Engineer: An exposed strand edge, a run of acidic side chains and a few nonpolar patches ask a binder to satisfy backbone, charge and shape at once. This site belongs to a GNAT family N-acetyltransferase from an unclassified Amycolatopsis.

The target sequence: MTAHVELREITDANREAVCAVRVRPDQKKFVASVKKSLKEAHKKPHLSPWYRAVYADDEPVGFVMLNWAVPPGTRGVAGSYFLWRLLVGAQFQRRGYGRAALAKVIELVRADGGTELFTSYQPGKGEPWPFYRGFGFEPTGEIDDGEIVLRCALT

The starting minibinder, 64 residues long: MSERERRERYYELLRRLFEEYPELMEYVRARANEQNYPGRSRRFTIEEFLEWILAILEEEARRR

This is the structural model for those sequences.
């Protein structure tokens, strides 16, 4: 059985609750907070930021953000669809919510005509590589800002 | 050994370096970022990044 999640838009009504979702302190080096991510999205509209709150049972449990359908070759983005942020709040981890959220994102990218999804991660203790490997991500051969760049074929 | 198999070994080495020597690797990353500003690519192939790491380590050894 796969955990069930819903991807919801962030509005004035839910923004505070979504921004209160926090990863564990030792995970902060791998992913920016929701608040910082929203600030970055507003500062960089040319990177086509696309984001959603992850909900389980009507409660915000996580956050996901992509660069969505950017022109090929856009500086600073690998490919056209790049997984920029994926986080699950500390108390909600290890319940399959991150996997369920990424699965829904992949469905949406496919529906938009995307044939591949990119991401990158900083290697090290607690690294997310096992999670990405399970989805079929593979290294591309590139290192960007010290992070290993990954690609998942969606076809 | 194929190029793909060789790269897999390189990635494993890189992951171990970050796990076992995190402070050194943060220094290496910071040095790479200094060279990528502004208008410079901060992208490497895995091979180029490992050579970059080696160059930094050789530099640090000479300073001792």
């Amino acid at each position: 059985m796969t955990a069930h999640v819903e991807l919801r838009e962030i509005t004035d009504a839910n923004r505070e609750a979504v921004c209160a979702v926090r990863v564990r302190p030792d995970q902060k080096k791998f992913v920016a907070s929701v608040k910082k991510s929203l600030k970055e999205a507003h500062k960089k509209p040319h990177l086509s930021p696309w984001y959603r709150a992850v909900y389980a049972d009507d409660e915000p449990v996580g956050f996901v953000m992509l660069n969505w359908a950017v022109p090929p070759g856009t500086r600073g983005v690998a490919g056209s669809y790049f997984l920029w942020r994926l986080l699950v709040g500390a108390q909600f981890q290890r319940r399959g919510y991150g996997r369920a959220a990424l699965a829904k994102v992949i469905e949406l990218v496919r529906a938009d005509g995307g044939t591949e999804l990119f991401t990158s991660y900083q290697p090290g203790k607690g690294e997310p590589w096992p999670f990405y490997r399970g989805f079929g991500f593979e290294p591309t051969g590139e290192i960007d800002d010290g992070e290993i760049v990954l690609r998942c074929a969606l076809t | 050994m194929s190029e793909r198999e060789r790269r897999e070994r390189y990635y494993e080495l890189l992951r171990r370096l970050f796990e076992e020597y995190p402070e050194l690797m943060e220094y290496v990353r910071a040095r790479a970022n200094e060279q990528n500003y502004p208008g410079r690519s901060r992208r490497f192939t895995i091979e180029e990044f490992l050579e970059w790491i080696l160059a930094i380590l050789e530099e640090e050894a000479r300073r001792r």

Analyst: All structures and binding effects here are model predictions, so experiments might show something different. Each trial is compared with the parent sequence, the best design up to that point.

Engineer: The first trial changes the binder's E to Q at position 26, R to Y at 42 and R to I at 43. E26 has no stable target partner, while loop residue R42 forms a salt bridge with target D145, and strand residue R43 with target E142 and D144. What happens?

Analyst: The set is predicted to diminish binding greatly. Y42 only grazes the target, losing R42's backbone hydrogen bond to D145, and I43 rests against E142 and D144 without pairing their charges. Lost polar contacts probably matter, though no mutation is isolated.

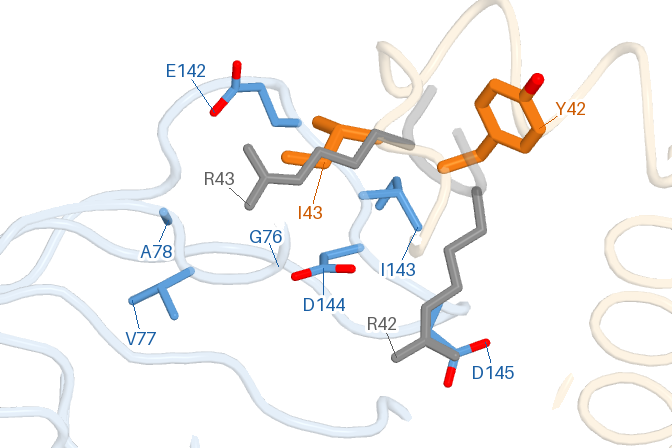
R to Y at 42 and R to I at 43 near target E142 to D145, with old side chains gray, new ones orange and target residues blue. These views use one predicted model apiece and draw its polar contacts as dashes; the description keeps to bonds found in a majority of the models.

Engineer: What about R to P at position 29, R to A at 42 and F to W at 49? R29, in helix 2, hydrogen-bonds to target Q122 and shares D145 with R42. F49, in helix 3, lies against target I143 and G146.

Analyst: Binding is predicted to diminish sharply, and no reliable bound arrangement emerges. Proline may disrupt the helix, but the other mutations could also contribute.

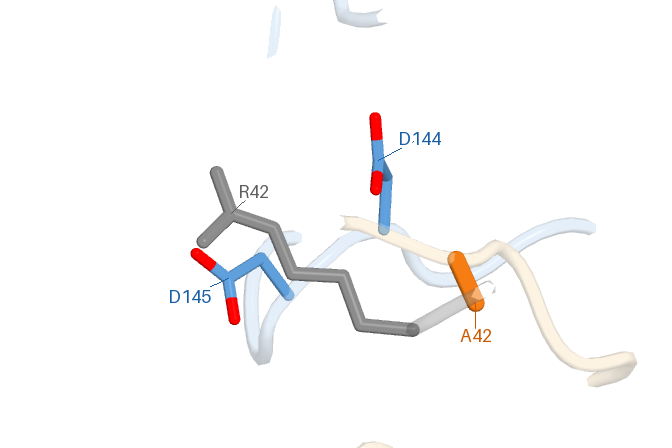
R to A at position 42, beside target D144 and D145.

Engineer: And F to M at position 18, where helix 1 meets target P123?

Analyst: That is predicted to diminish binding. Methionine still reaches P123, while binder R15 loses that contact and L14 gains it. A flat ring may cover proline better than a flexible chain does.

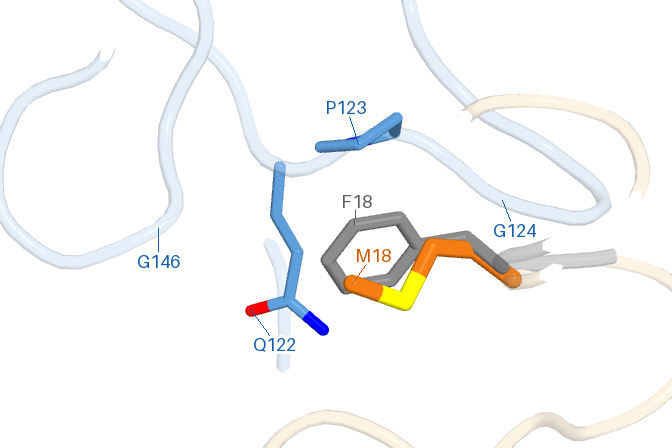
F to M at position 18, near target Q122, P123 and G146.

Engineer: Next come R to I at position 15, R to K at 29 and R to Y at 42. R15 touches target P123 and W129 and pairs with E127, while the other arginines engage D145.

Analyst: Together they are predicted to diminish binding severely. The binder cannot be placed with confidence, so weakened charge pairing is only a plausible cause.

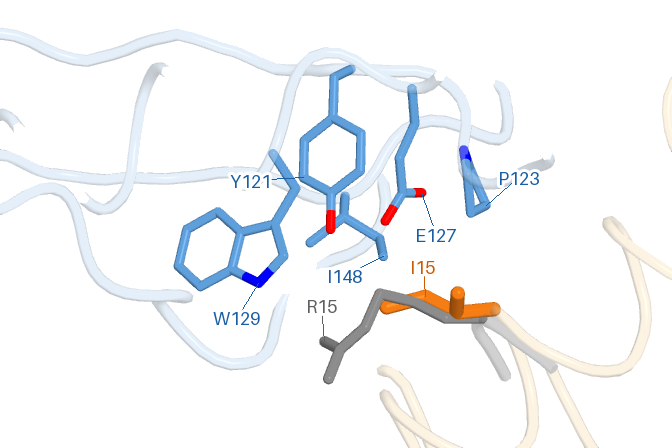
R to I at position 15, near target P123, E127 and W129.

Engineer: How does T to Y at position 45 fare? This strand residue only brushes target G141 and I143.

Analyst: It is predicted to diminish binding. The tyrosine settles against target G141 and E142, so the contacts do not explain the loss.

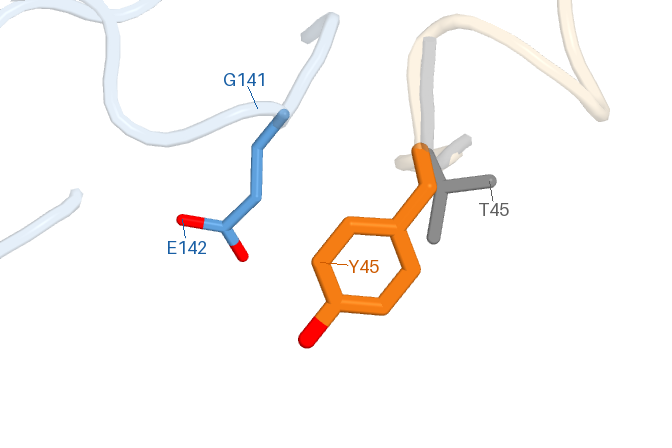
T to Y at position 45, beside target G141 and E142.

Engineer: What of N to Q at position 33, in helix 2, which scarcely reaches target D145?

Analyst: Predicted binding is essentially unchanged. The longer amide makes fuller contact with D145, apparently to little benefit, and the starting design remains the parent sequence.

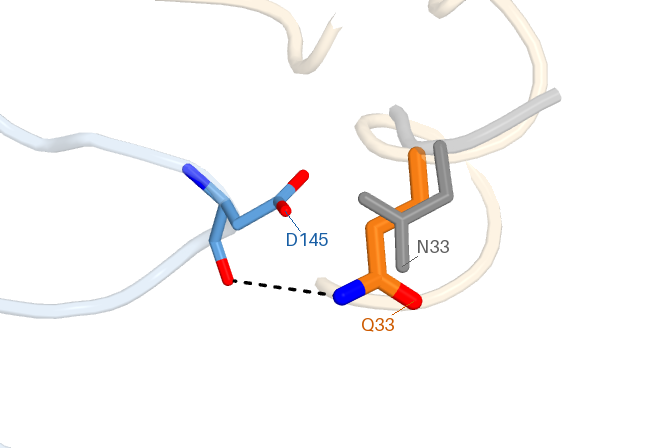
N to Q at position 33, beside target D145.

Engineer: And E to K at position 19, in helix 1, where the glutamate lies against target K125?

Analyst: This mutation is predicted to boost binding, and it enters the parent sequence. K19 touches target G124 and forms a salt bridge with E127. Although K125 is nearby, pairing with the acid seems to count for more.

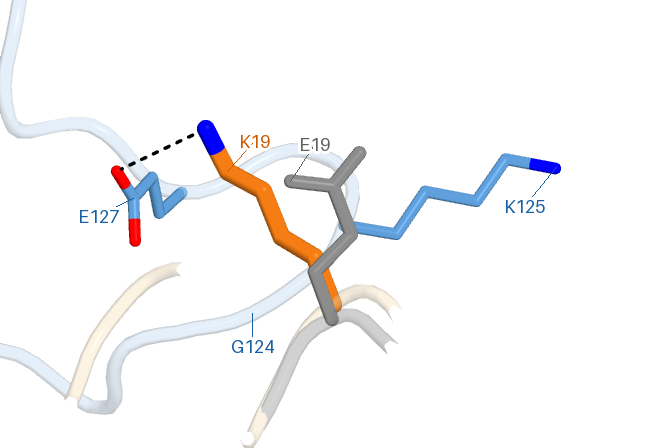
E to K at position 19, near target G124, K125 and E127.

Engineer: Now take K to T at position 19, S to I at 41 and F to R at 44. K19 pairs with target E127, S41 hydrogen-bonds to D144, and F44 bonds backbone to backbone with I143.

Analyst: The combination is predicted to diminish binding. T19 hydrogen-bonds to the backbone of target K125, I41 has no lasting contact, and R44 keeps the backbone bond. Neither position 19 nor binder R15 now pairs with E127, which may account for part of the cost.

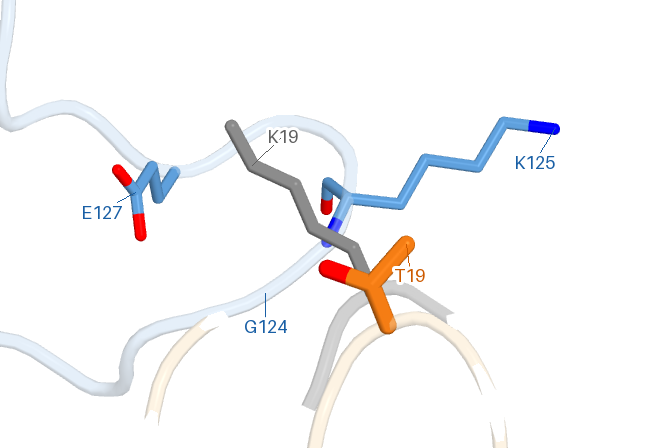
K to T at position 19, near target G124, K125 and E127.

Engineer: What follows from F to K at position 18, the ring against target P123?

Analyst: Binding is predicted to diminish greatly, with no dependable placement of the binder. A charged, flexible chain probably suits this nonpolar contact even less than methionine does.

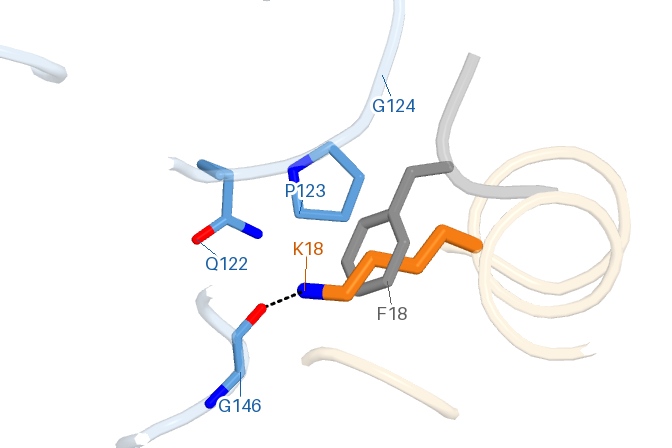
F to K at position 18, near target Q122, P123 and G146.

Engineer: Consider R to N at position 4, R to W at 15 and K to E at 19. R4 has no consistent partner, while R15 and K19 both pair with target E127.

Analyst: These are predicted to diminish binding steeply. There is no trustworthy complex to inspect, but removing positive charges near E127 and adding an acid could turn attraction into repulsion.

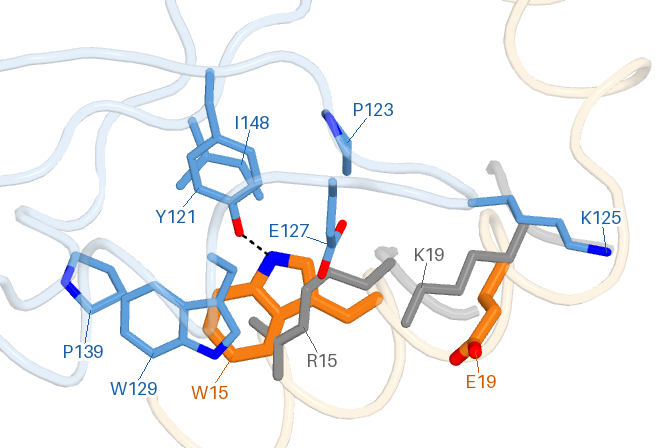
R to W at 15 and K to E at 19, near target K125, E127 and W129.

Engineer: What about R to M at position 42, R to V at 43 and F to S at 49? The old residues contact target D145, E142 and I143, respectively.

Analyst: The trio is predicted to diminish binding heavily, leaving the bound geometry uncertain. Positive charge and nonpolar bulk disappear together, so their effects cannot be separated.

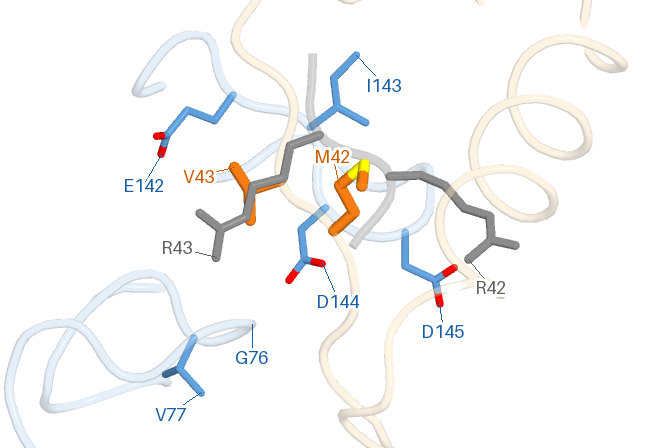
R to M at 42 and R to V at 43, near target E142 to D145.

Engineer: And R to K at position 42 alone, where arginine leans on target D145 and bonds to its backbone?

Analyst: Predicted binding holds about level, and the parent sequence keeps R42. Lysine preserves the backbone bond and the positive charge, which may be enough here.

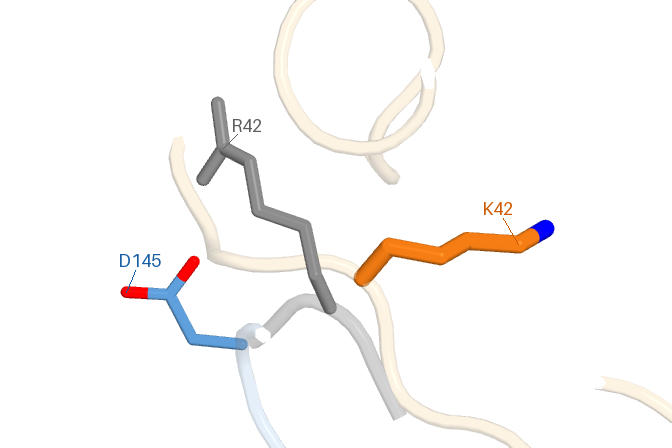
R to K at position 42, beside target D145.

Engineer: How about Y to F at position 11? This helix 1 tyrosine sits against target P139 and I148 and hydrogen-bonds to the backbone of G141.

Analyst: Removing the hydroxyl is predicted to diminish binding greatly. The ring keeps its nonpolar partners and adds target W129, and binder R7 gains contacts nearby, but the bond to G141 is gone. That bond probably anchors the helix in a way extra packing cannot replace.

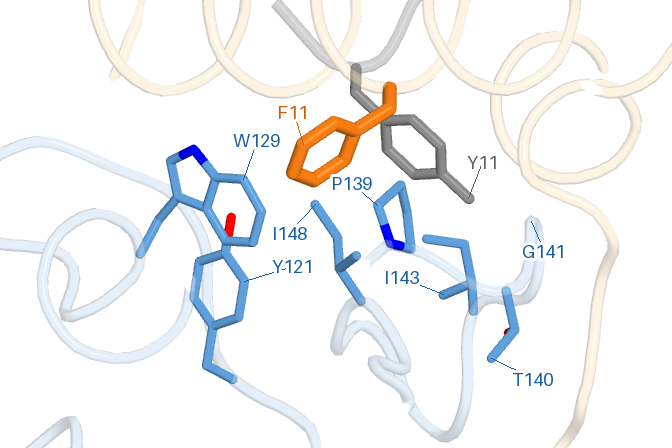
Y to F at position 11, near target W129, P139, G141 and I148.

Engineer: Next are K to E at position 19, R to Y at 40 and F to Y at 44. K19 pairs with target E127, loop residue R40 has no regular contact, and F44 bonds to the I143 backbone.

Analyst: This trial is predicted to diminish binding. Y40 reaches target R75 and Y44 retains the backbone bond, while E19 touches G124 and K125 without a salt bridge. The earlier single mutation at 19 makes this reversal the likeliest cause.

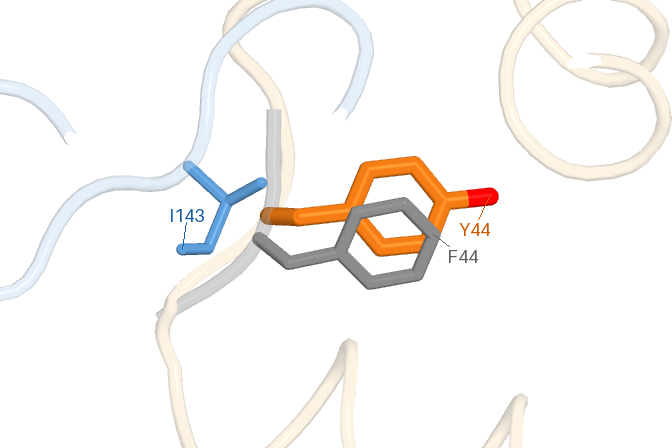
F to Y at position 44, beside target I143.

Engineer: What comes of F to Y at position 18, R to K at 43 and F to Y at 49? Their target partners are P123, E142 and I143, respectively.

Analyst: They are predicted to boost binding, and all three join the parent sequence. Y18 keeps P123, adds target Q122 and hydrogen-bonds to the backbone of G146. K43 pairs with E142 and touches D144, while Y49 stays on I143. The new hydrogen bond may help, but the credit belongs to the group.

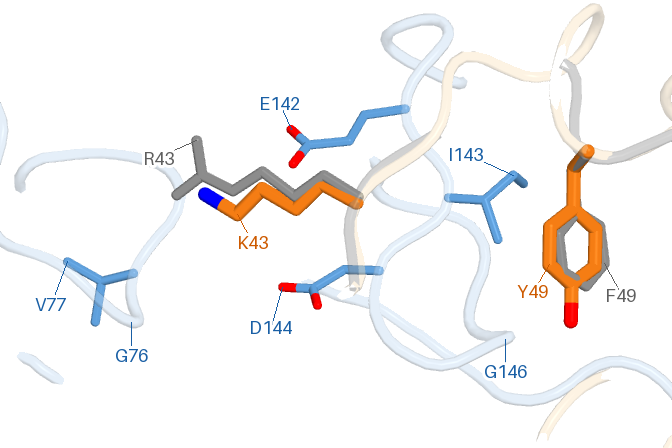
R to K at 43 and F to Y at 49, near target E142, I143 and D144.

Engineer: And Y to F at position 18, E to G at 23 and A to F at 61? Y18 engages target Q122, P123 and G146, while the others lack stable target contacts.

Analyst: Binding is predicted to stay much the same, so the parent sequence stands. F18 retains only P123, and G23 and F61 find no lasting partners. Binder K19 and R29 lose their salt bridges as packing grows elsewhere. The hydroxyl at 18 may be dispensable, although the accompanying changes could mask its value.

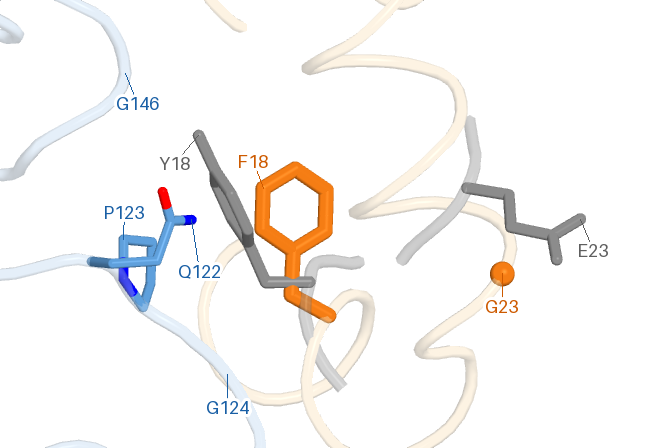
Y to F at 18 and E to G at 23, with target Q122, P123 and G146.

Engineer: Which design is best overall?

Analyst: The one carrying Y18, K19, K43 and Y49. Together these are predicted to boost binding greatly over the start, with a confidently modelled interface.

Its sequence: MSERERRERYYELLRRLYKEYPELMEYVRARANEQNYPGRSRKFTIEEYLEWILAILEEEARRR

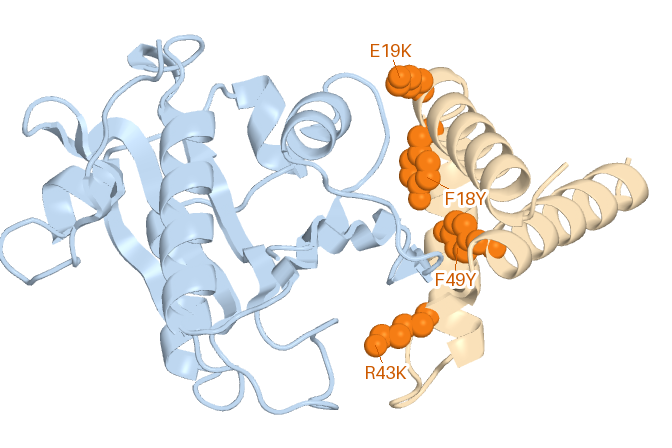
The whole final complex, with the target pale blue, the binder pale orange and side chains that differ from the start as orange spheres.

Engineer: So what does this target want from a binder?

Analyst: On helix 1, the predictions favor tyrosine at 11, bonding to the backbone of target G141, an aromatic ring at 18 against P123, and positive side chains at 15 and 19 for E127. Along the acidic edge, they favor positive residues at 29 and 42 for target D145, and at 43 for E142. Binder positions 42, 44 and 46 pair with the target's backbone, while I46 and a ring at 49 cover target I143. The preferences at 15, 29, 43 and 49 are less certain because they rest on combined mutations, and that at 46 rests on contacts alone.

The predictions disfavor removing the hydroxyl at 11, placing methionine or lysine at 18, returning an acid to 19, adding tyrosine at 45, or stripping the positive charges from 42 and 43 together.